# Editing a helical minibinder against a bacterial ferredoxin

A lone tryptophan stood out in the binding site on this target, a ferredoxin from Pseudomonadota. It lay in a loop between acidic residues, on a surface that also included a tyrosine and, on another loop, a glutamate and an isoleucine.

Target sequence: MNTTDLTQTPIAADGRFEVQLQKSGQILQISKDQSILKALQDAGHDVPFSCSEGICGTCLTNVVAGTPDHWDSYLTPEEQAANTQMLICCSRSQTASLVLDL

Starting binder, 93 residues: SRILRKLRLFFSKVMNGDPEAFRLARELKEEIKRASDSELEGMLRLYKEFRAENVLKFRAMVASSPEAMEHGIAFQRVKPAVKREHRDRLAAQ

Predicted structure:
């Protein structure tokens, strides 16, 4: 579990992390200054969004594995602590990889 | 401190839909650049406290109209300015 499982590995010091799309198997590299939403759009994925600021909930996405770094003002403290959902327009990762239900 | 009192006032103006919130947001963004480390930490604490108590009311407010959405955006844009400034200073230490 702890040798190559990037969803249980802390994020690299440079702030980059991976996002794996569970349904397609695609892996995206997320740069320090790039949102998950932007990376998905640049890769040609049509994902829901509206405010892009973390307040409206439109970009809410299920998390299959890994630990989000929540920056939103939409989820309750309990919903954030559960780490089963995140707002991909603003939130990042505490782990080297996230697996999203996309 | 004055910046913390201003941030509390800003939260109140946002929740009440008061257009003064937009002036306070602009002022806060400039004042963050000159705030002390303890003031930045205090601002982050105030955001955490606000969310713990008010997130459902905030969610309902931002969904209620386009004008309320604009207040919510102003609220959320000040927060990353505080987080980024605080993070950048810690990295420089």
């Amino acid at each position: 579990m702890n040798t190559t499982d990037l969803t249980q590995t802390p994020i690299a010091a440079d702030g980059r992390f991976e996002v794996q799309l569970q349904k397609s198997g695609q892996i995206l590299q997320i740069s320090k200054d790039q949102s998950i939403l932007k990376a998905l759009q640049d890769a040609g994925h049509d994902v829901p969004f509206s405010c892009s600021e973390g307040i409206c909930g439109t970009c809410l996405t299920n998390v299959v594995a890994g630990t989000p770094d929540h920056w939103d003002s939409y989820l309750t403290p309990e919903e954030q602590a559960a780490n089963t959902q995140m707002l991909i327009c603003c939130s990042r990762s505490q782990t080297a990889s996230l697996v999203l239900d996309l | 401190s004055r910046i913390l009192r201003k941030l509390r006032l800003f939260f109140s103006k946002v929740m009440n839909g008061d257009p003064e919130a937009f002036r306070l947001a602009r002022e806060l963004k400039e004042e963050i650049k000159r705030a002390s480390d303890s003031e930045l930490e205090g601002m982050l604490r105030l955001y955490k406290e606000f969310r713990a108590e008010n997130v459902l009311k905030f969610r309902a407010m931002v969904a209620s109209s386009p004008e309320a959405m604009e207040h919510g955006i102003a609220f959320q844009r000040v927060k990353p300015a505080v987080k980024r400034e605080h993070r950048d200073r810690l990295a420089a230490q």

All structures and binding outcomes described here were computed, not measured.

The starting binder met the target with two helices. Helix 3 ran along target Ser73, Tyr74 and Thr76 and reached Glu79 and Gln80. Helix 4 faced target Glu53, Trp71 and Ser73, and both helices touched target Ile55. Each mutant carried a single edit to the binder and was compared with the incumbent, the best design up to that point, from which it was made.

## 1. Ser65Asn

The call for Ser65Asn was that predicted binding stayed flat. This position lay in a binder loop between the two interface helices, and neither serine nor asparagine kept up any contact with the target. Exchanging small polar side chains here apparently left the interface undisturbed. The starting design remained the incumbent.

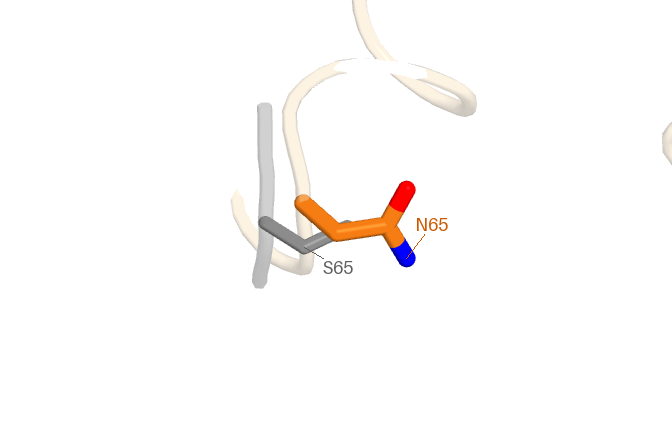
Ser65Asn is shown with the old side chain gray and the new one orange; target residues, blue in close-ups, were too distant to be drawn here. The close-ups each come from a single predicted structure, whose polar contacts are dashed; the text goes by what most predictions agree on, which may be fewer bonds.

## 2. Lys33Arg

Modeling suggested that, with Lys33Arg, the binder retained its affinity for the target. The edit preserved a positive charge on helix 2, where neither side chain had a lasting partner on the target. The longer reach of arginine found nothing new, and the edit was not kept.

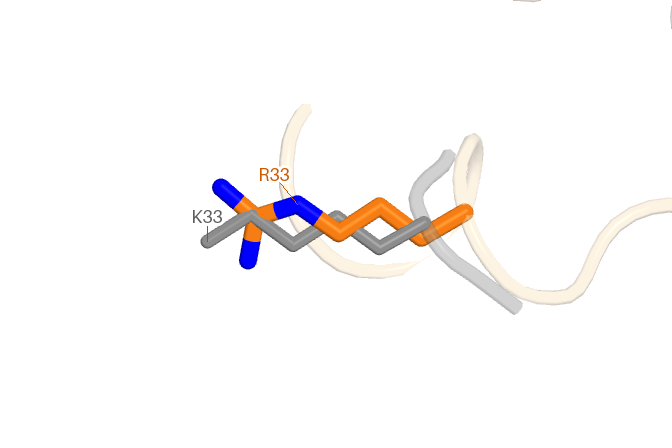
Binder edit Lys33Arg, with no target residue near enough to draw.

## 3. Ala52Gln

The Ala52Gln mutant showed essentially unchanged predicted binding. On helix 3, alanine had only grazed target Pro77, whereas the longer glutamine rested against it. A proline ring offers no hydrogen-bonding partner to an amide, which may be why the closer contact brought no clear benefit. Alanine stayed.

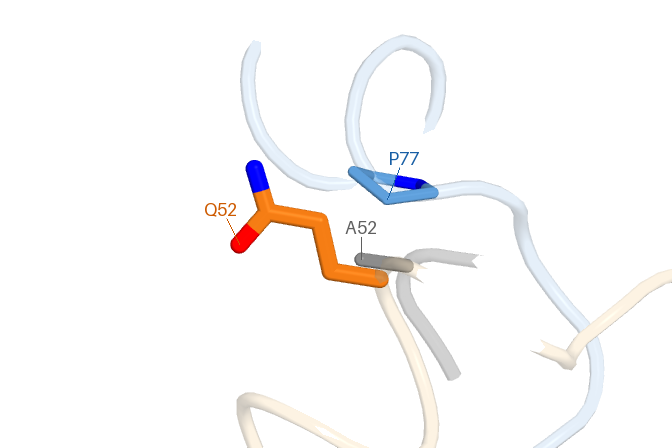
Ala52Gln beside target Pro77.

## 4. Arg77Tyr

For Arg77Tyr, computed binding came out level. The arginine on helix 4 had lain against target Glu53 and formed a salt bridge with it, while tyrosine made no persistent contact. Elsewhere, binder Arg51 settled against target Gln80, and binder Phe75 against target Ser73. Either these gains offset the loss or the salt bridge was worth little, as is common for ion pairs exposed to water. The edit was not carried forward.

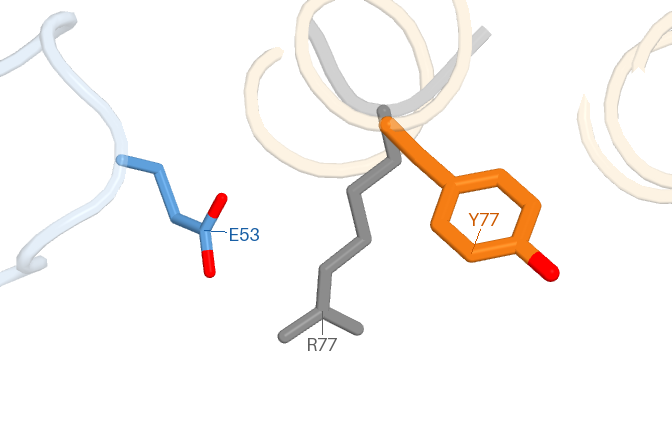
Arg77Tyr near target Glu53.

## 5. Gln76Phe

Modeling suggested that Gln76Phe cost the binder affinity. From helix 4, glutamine had linked two target loops, hydrogen bonding to the backbones of Glu53 and Trp71 and to Ser73, while leaning on Glu53 and Ile55. The phenylalanine could not be placed reliably, so its contacts were unknown. Its ring cannot replace the hydrogen bonds of an amide, however, which was a likely reason for the decline. The incumbent kept glutamine.

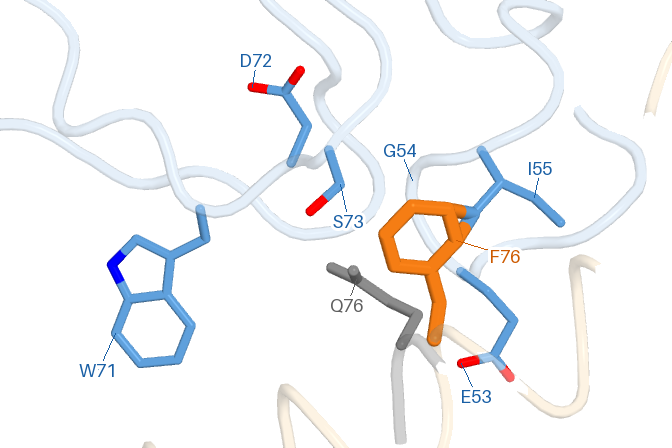
Gln76Phe among target Glu53, Gly54, Ile55, Trp71, Asp72 and Ser73.

## 6. Arg51Gln

The Arg51Gln mutant showed greatly improved predicted binding. Arginine on helix 3 had hydrogen bonded to target Gln80; glutamine bonded instead to the backbones of target Asp72 and Leu75. Binder Val55 also came into contact with target Leu75, and binder Lys79 gained a hydrogen bond to target Ser73.

A glutamine amide can both donate and accept hydrogen bonds, which suits a loop with free backbone groups. The shorter side chain may also have let this loop sit more snugly against both binder helices. This mutant became the incumbent.

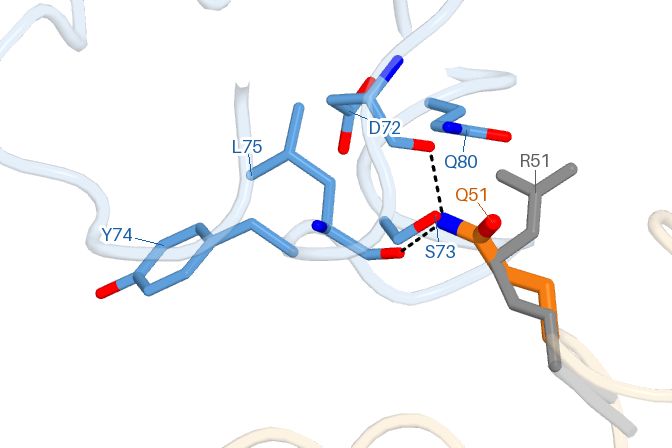
Arg51Gln with target Asp72, Ser73, Tyr74, Leu75 and Gln80.

## 7. Val55Met

The call for Val55Met was that predicted binding went sharply down. Valine on helix 3 had nestled against target Tyr74, Leu75 and Thr76, and methionine exchanged Leu75 for Ser73. Binder Gln51 picked up target Pro77 but lost its bond to the Asp72 backbone, while binder Leu56 and Phe58 parted from target Thr76 and Ser73, respectively. The longer side chain probably disturbed the seating of the helix. The edit was dropped.

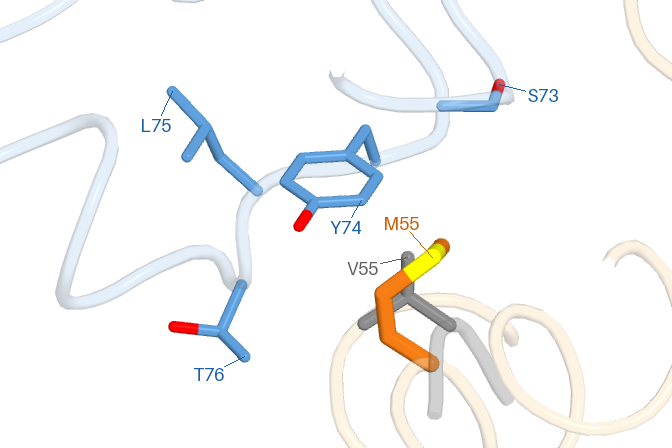
Val55Met against target Ser73, Tyr74, Leu75 and Thr76.

## 8. Val55Trp

Modeling suggested that, with Val55Trp, the binder lost affinity. Tryptophan kept the valine's partners and added target Ser73. Binder Arg59 gained hydrogen bonds to the backbones of target Ile55 and Ser73, and binder Gln76 reached target Asp72. Against that, binder Gln51 lost its backbone bonds to target Asp72 and Leu75, and binder Leu56 left target Thr76.

As with methionine, extra bulk seemed to come at the neighbours' expense, although the new contacts may have softened the loss. Valine stayed.

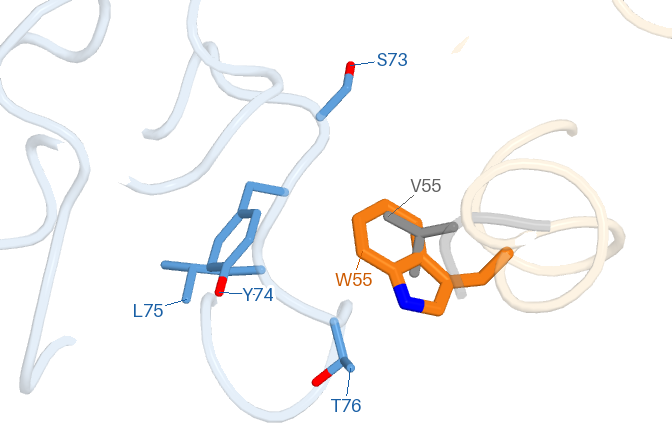
Val55Trp alongside the target stretch from Ser73 to Thr76.

## 9. Gln51Tyr

The Gln51Tyr mutant showed much weaker predicted binding. Tyrosine lay against target Ser73 and hydrogen bonded to the backbones of Ser73, Tyr74 and Leu75, but missed Asp72. Binder Lys83 gained a bond to the backbone of target His70. Meanwhile, binder Val55 lost target Tyr74 and Leu75, and binder Leu56 lost target Thr76. The ring apparently bought its hydrogen bonds by spoiling the adjoining nonpolar fit. The incumbent was unchanged.

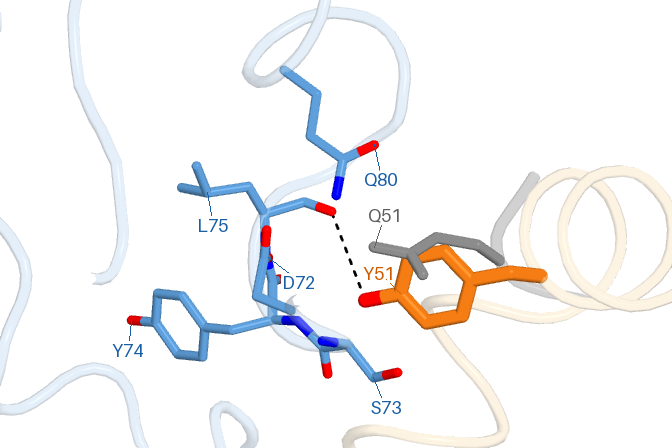
Gln51Tyr with target Asp72, Ser73, Tyr74, Leu75 and Gln80.

## 10. Gly72Trp

For Gly72Trp, the prediction was that binding fell. Glycine on helix 4 had only brushed target Ile55, while tryptophan pressed on Ile55 and Ser73 and hydrogen bonded to the Ser73 backbone. Binder Gln51, Ala52 and Ile73 gained contact with target Ser73, Pro77 and Ile55, respectively. However, binder Phe58 lost target Ile55 and Ser73, and binder Val55 lost target Leu75. The indole seemed to take over surface that Phe58 had already covered, and the edit was not kept.

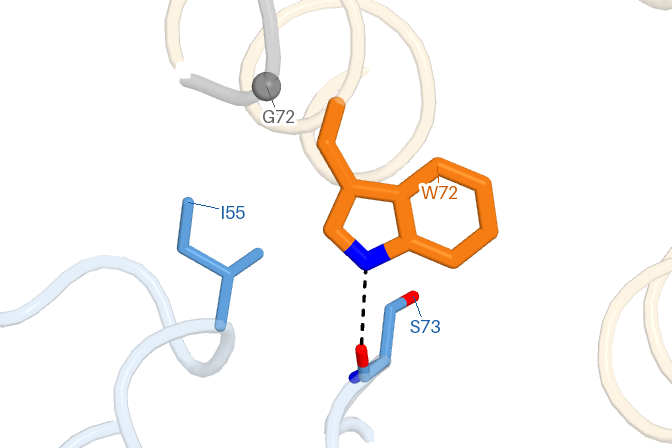
Gly72Trp next to target Ile55 and Ser73.

## 11. Phe10Leu

Modeling suggested that, with Phe10Leu, the binder gained affinity. Neither residue at this helix 1 position was in sustained contact with the target. The differences appeared elsewhere: binder Gln51 met target Pro77, and binder Lys79 lay against target Trp71 and hydrogen bonded to its backbone. A smaller hydrophobic side chain may have adjusted how the binder's helices fitted together, but the contacts did not establish a cause. The new incumbent carried Phe10Leu and Arg51Gln.

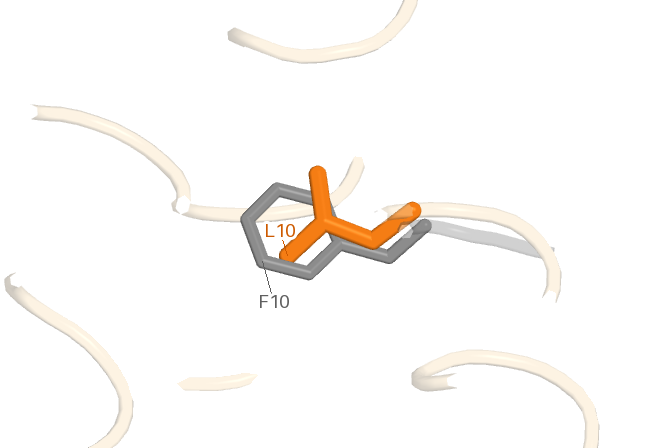
Binder edit Phe10Leu, with no target residue within drawing range.

## 12. Gln76Asn

The Gln76Asn mutant showed reduced binding in the prediction. Asparagine preserved the hydrogen bonds to target Ser73 and the Glu53 backbone, along with the Ile55 contact, but lost the bond to the Trp71 backbone. Binder Lys79 also let go of target Trp71, and binder Gln51 of target Pro77. With one methylene fewer, the amide was probably too short to span both loops fully. Glutamine was retained.

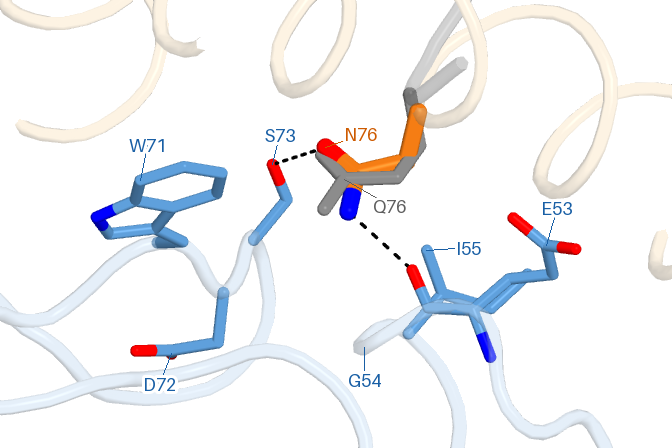
Gln76Asn amid target Glu53 to Ile55 and Trp71 to Ser73.

## 13. Lys83Arg

The call for Lys83Arg was that computed binding went down. On helix 4, both side chains formed a salt bridge with target Asp69 and rested on target Trp71. The only other difference was that binder Arg87 no longer sat near the like charge of target Lys32, which should, if anything, have helped. The contacts did not explain this result. Lysine stayed.

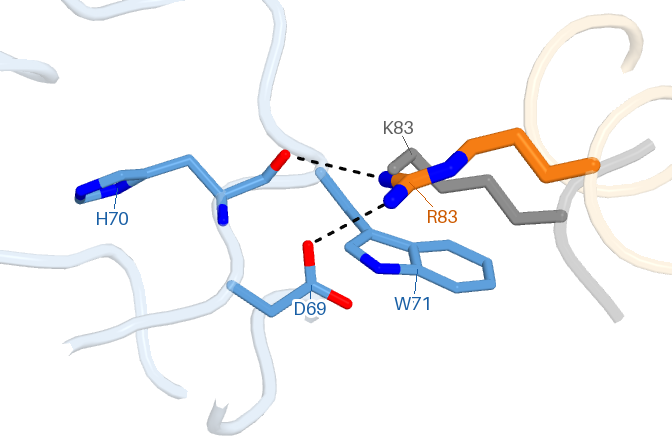
Lys83Arg with target Asp69, His70 and Trp71.

## 14. Ala52Gln

Modeling suggested that the binder retained its affinity when Ala52Gln was made again, now alongside Phe10Leu and Arg51Gln. Glutamine once more turned a glancing touch on target Pro77 into a fuller contact. The same outcome in two backgrounds implied that covering this proline from position 52 added little. The edit was left out.

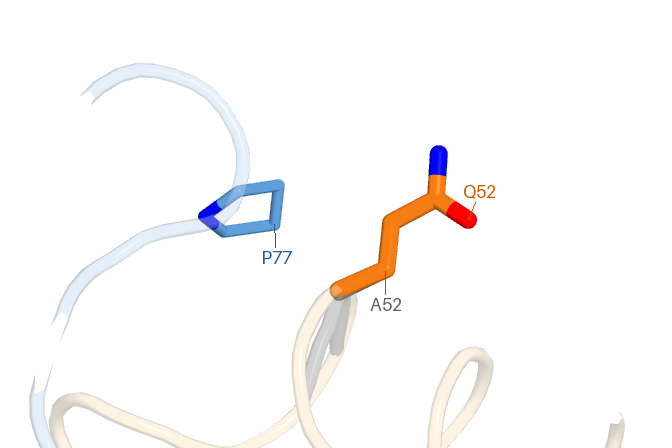
Ala52Gln and the neighbouring target Pro77.

## 15. Gln51His

The Gln51His mutant showed weaker predicted binding. Histidine kept the bond to the backbone of target Leu75 and the contact with Pro77, and it added Ser73, but the Asp72 backbone bond was gone. Binder Val55, Leu56 and Lys79 no longer rested on target Leu75, Thr76 and Trp71, respectively.

Of the four residues seen at position 51, only glutamine bonded to target Asp72, suggesting that its flexible amide matched this loop particularly well. It remained in the incumbent.

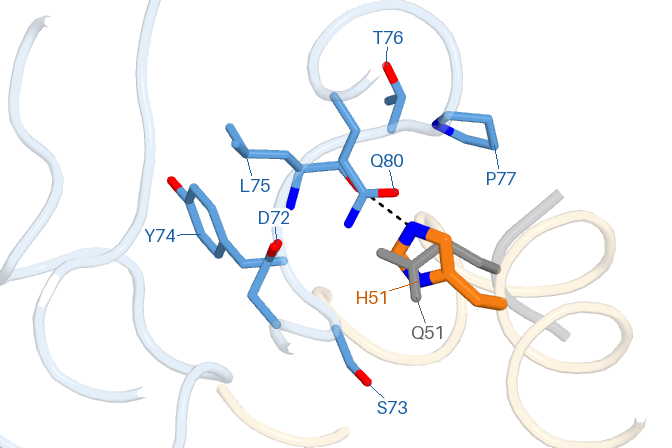
Gln51His beside target Asp72 to Pro77 and Gln80.

## 16. Gly72Met

For Gly72Met, predicted binding was down by a wide margin. Like glycine, methionine scarcely reached target Ile55. Contacts shifted along helix 3 instead: binder Gln51 traded target Pro77 for Ser73, binder Val62 met target Cys56, and binder Val55 and Leu56 lost target Leu75 and Thr76, respectively. Both large replacements at position 72 thus disturbed the other interface helix, perhaps because the fit left little room for a side chain there. Glycine stayed.

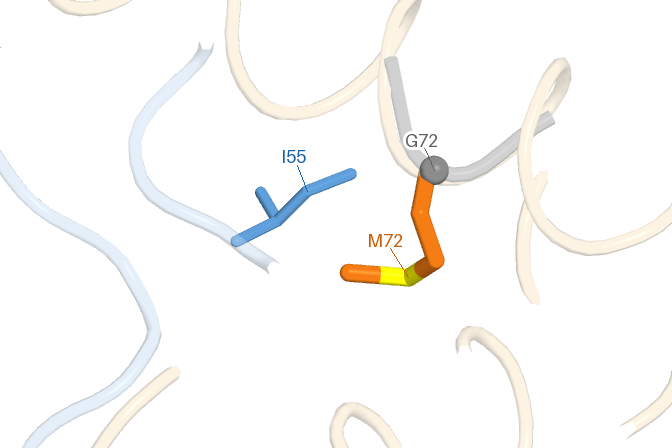
Gly72Met near target Ile55.

## 17. Pro80Lys

Modeling suggested that Pro80Lys raised the binder's affinity. Proline on helix 4 had touched target Trp71; lysine kept that contact and added a salt bridge to target Glu53. Lysine suits such a spot because its methylenes can lie along an indole while its amine reaches a carboxylate. Removing a proline may also have relaxed the helix.

Binder Gln51 lost target Pro77 and binder Lys79 lost its hold on target Trp71, so those contacts appeared dispensable here. This mutant became the incumbent.

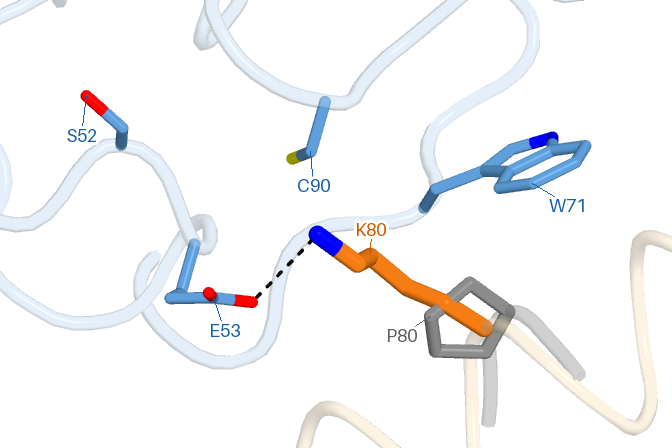
Pro80Lys with target Ser52, Glu53, Trp71 and Cys90.

## 18. Val62Ile

The Val62Ile mutant showed about the same predicted binding as the incumbent. Both branched side chains on helix 3 sat against target Ile55. The extra methylene was tolerated but found no new partner, so valine probably supplied enough hydrophobic contact already. The edit was not adopted.

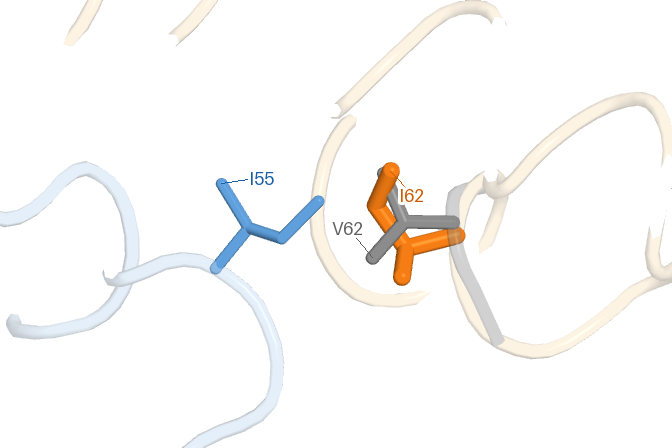
Val62Ile against target Ile55.

## 19. Arg59Trp

The call for Arg59Trp was a steep drop in predicted binding. Arginine on helix 3 had lain along target Tyr74, hydrogen bonded to its backbone and formed a salt bridge with target Glu79. Tryptophan still touched Tyr74 but made neither polar interaction, and binder Val55 and Leu56 lost target Leu75 and Thr76, respectively. A rigid, neutral ring apparently could not stand in for a long chain with a charged tip. The incumbent kept arginine.

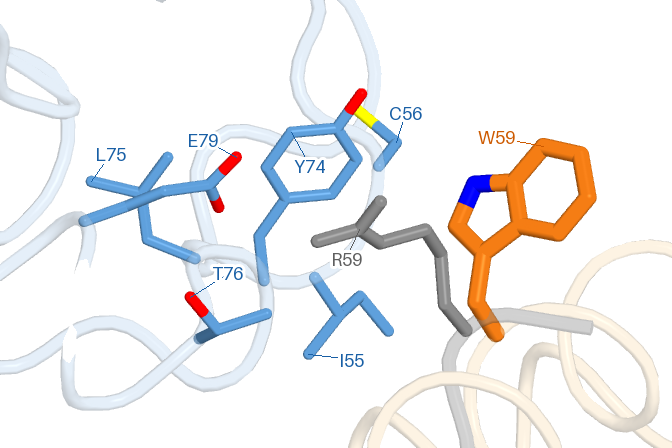
Arg59Trp with target Ile55, Cys56, Tyr74, Leu75, Thr76 and Glu79.

## The final design

The best design carried Phe10Leu, Arg51Gln and Pro80Lys, and it was predicted to bind far better than the start. Its interface was modeled with confidence. At one edge, binder Arg84 also touched target Trp71, while binder Arg87 and Asp88 formed salt bridges with target Asp33 and Lys32, respectively; none of these binder positions was edited.

Final sequence: SRILRKLRLLFSKVMNGDPEAFRLARELKEEIKRASDSELEGMLRLYKEFQAENVLKFRAMVASSPEAMEHGIAFQRVKKAVKREHRDRLAAQ

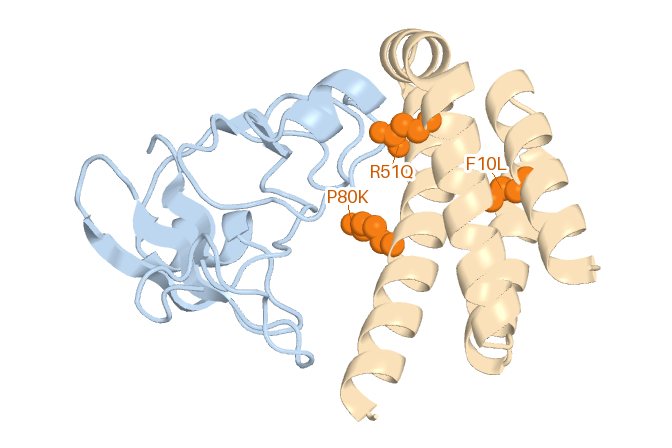
The whole final complex, with the target pale blue, the binder pale orange and the side chains that differ from the start as orange spheres.

## What this target wanted from a binder

Above all, the predictions favored polar side chains of the right length to meet the backbone of the target's loops. Binder Gln51 served target Asp72 and Leu75, binder Gln76 bridged target Glu53 and Trp71, and binder Arg59 held target Tyr74 while pairing with Glu79. Around target Trp71, they favored lysines at binder positions 80 and 83, each combining contact with the tryptophan and a salt bridge to a nearby acid. Away from the interface, leucine was preferred to phenylalanine at binder position 10, for uncertain reasons.

The favored nonpolar fit was compact, with valine at binder position 55, glycine at 72, and valine or isoleucine at 62. The changes to avoid, according to the predictions, were rings at 51, 59 or 76, a shorter amide at 76, arginine at 51 or 83, and bulk at 55 or 72. Every mutant that separated binder Leu56 from target Thr76 had weaker predicted binding, whatever it gained elsewhere, so the predictions favored keeping helix 3 closely seated along the target from Tyr74 to Thr76.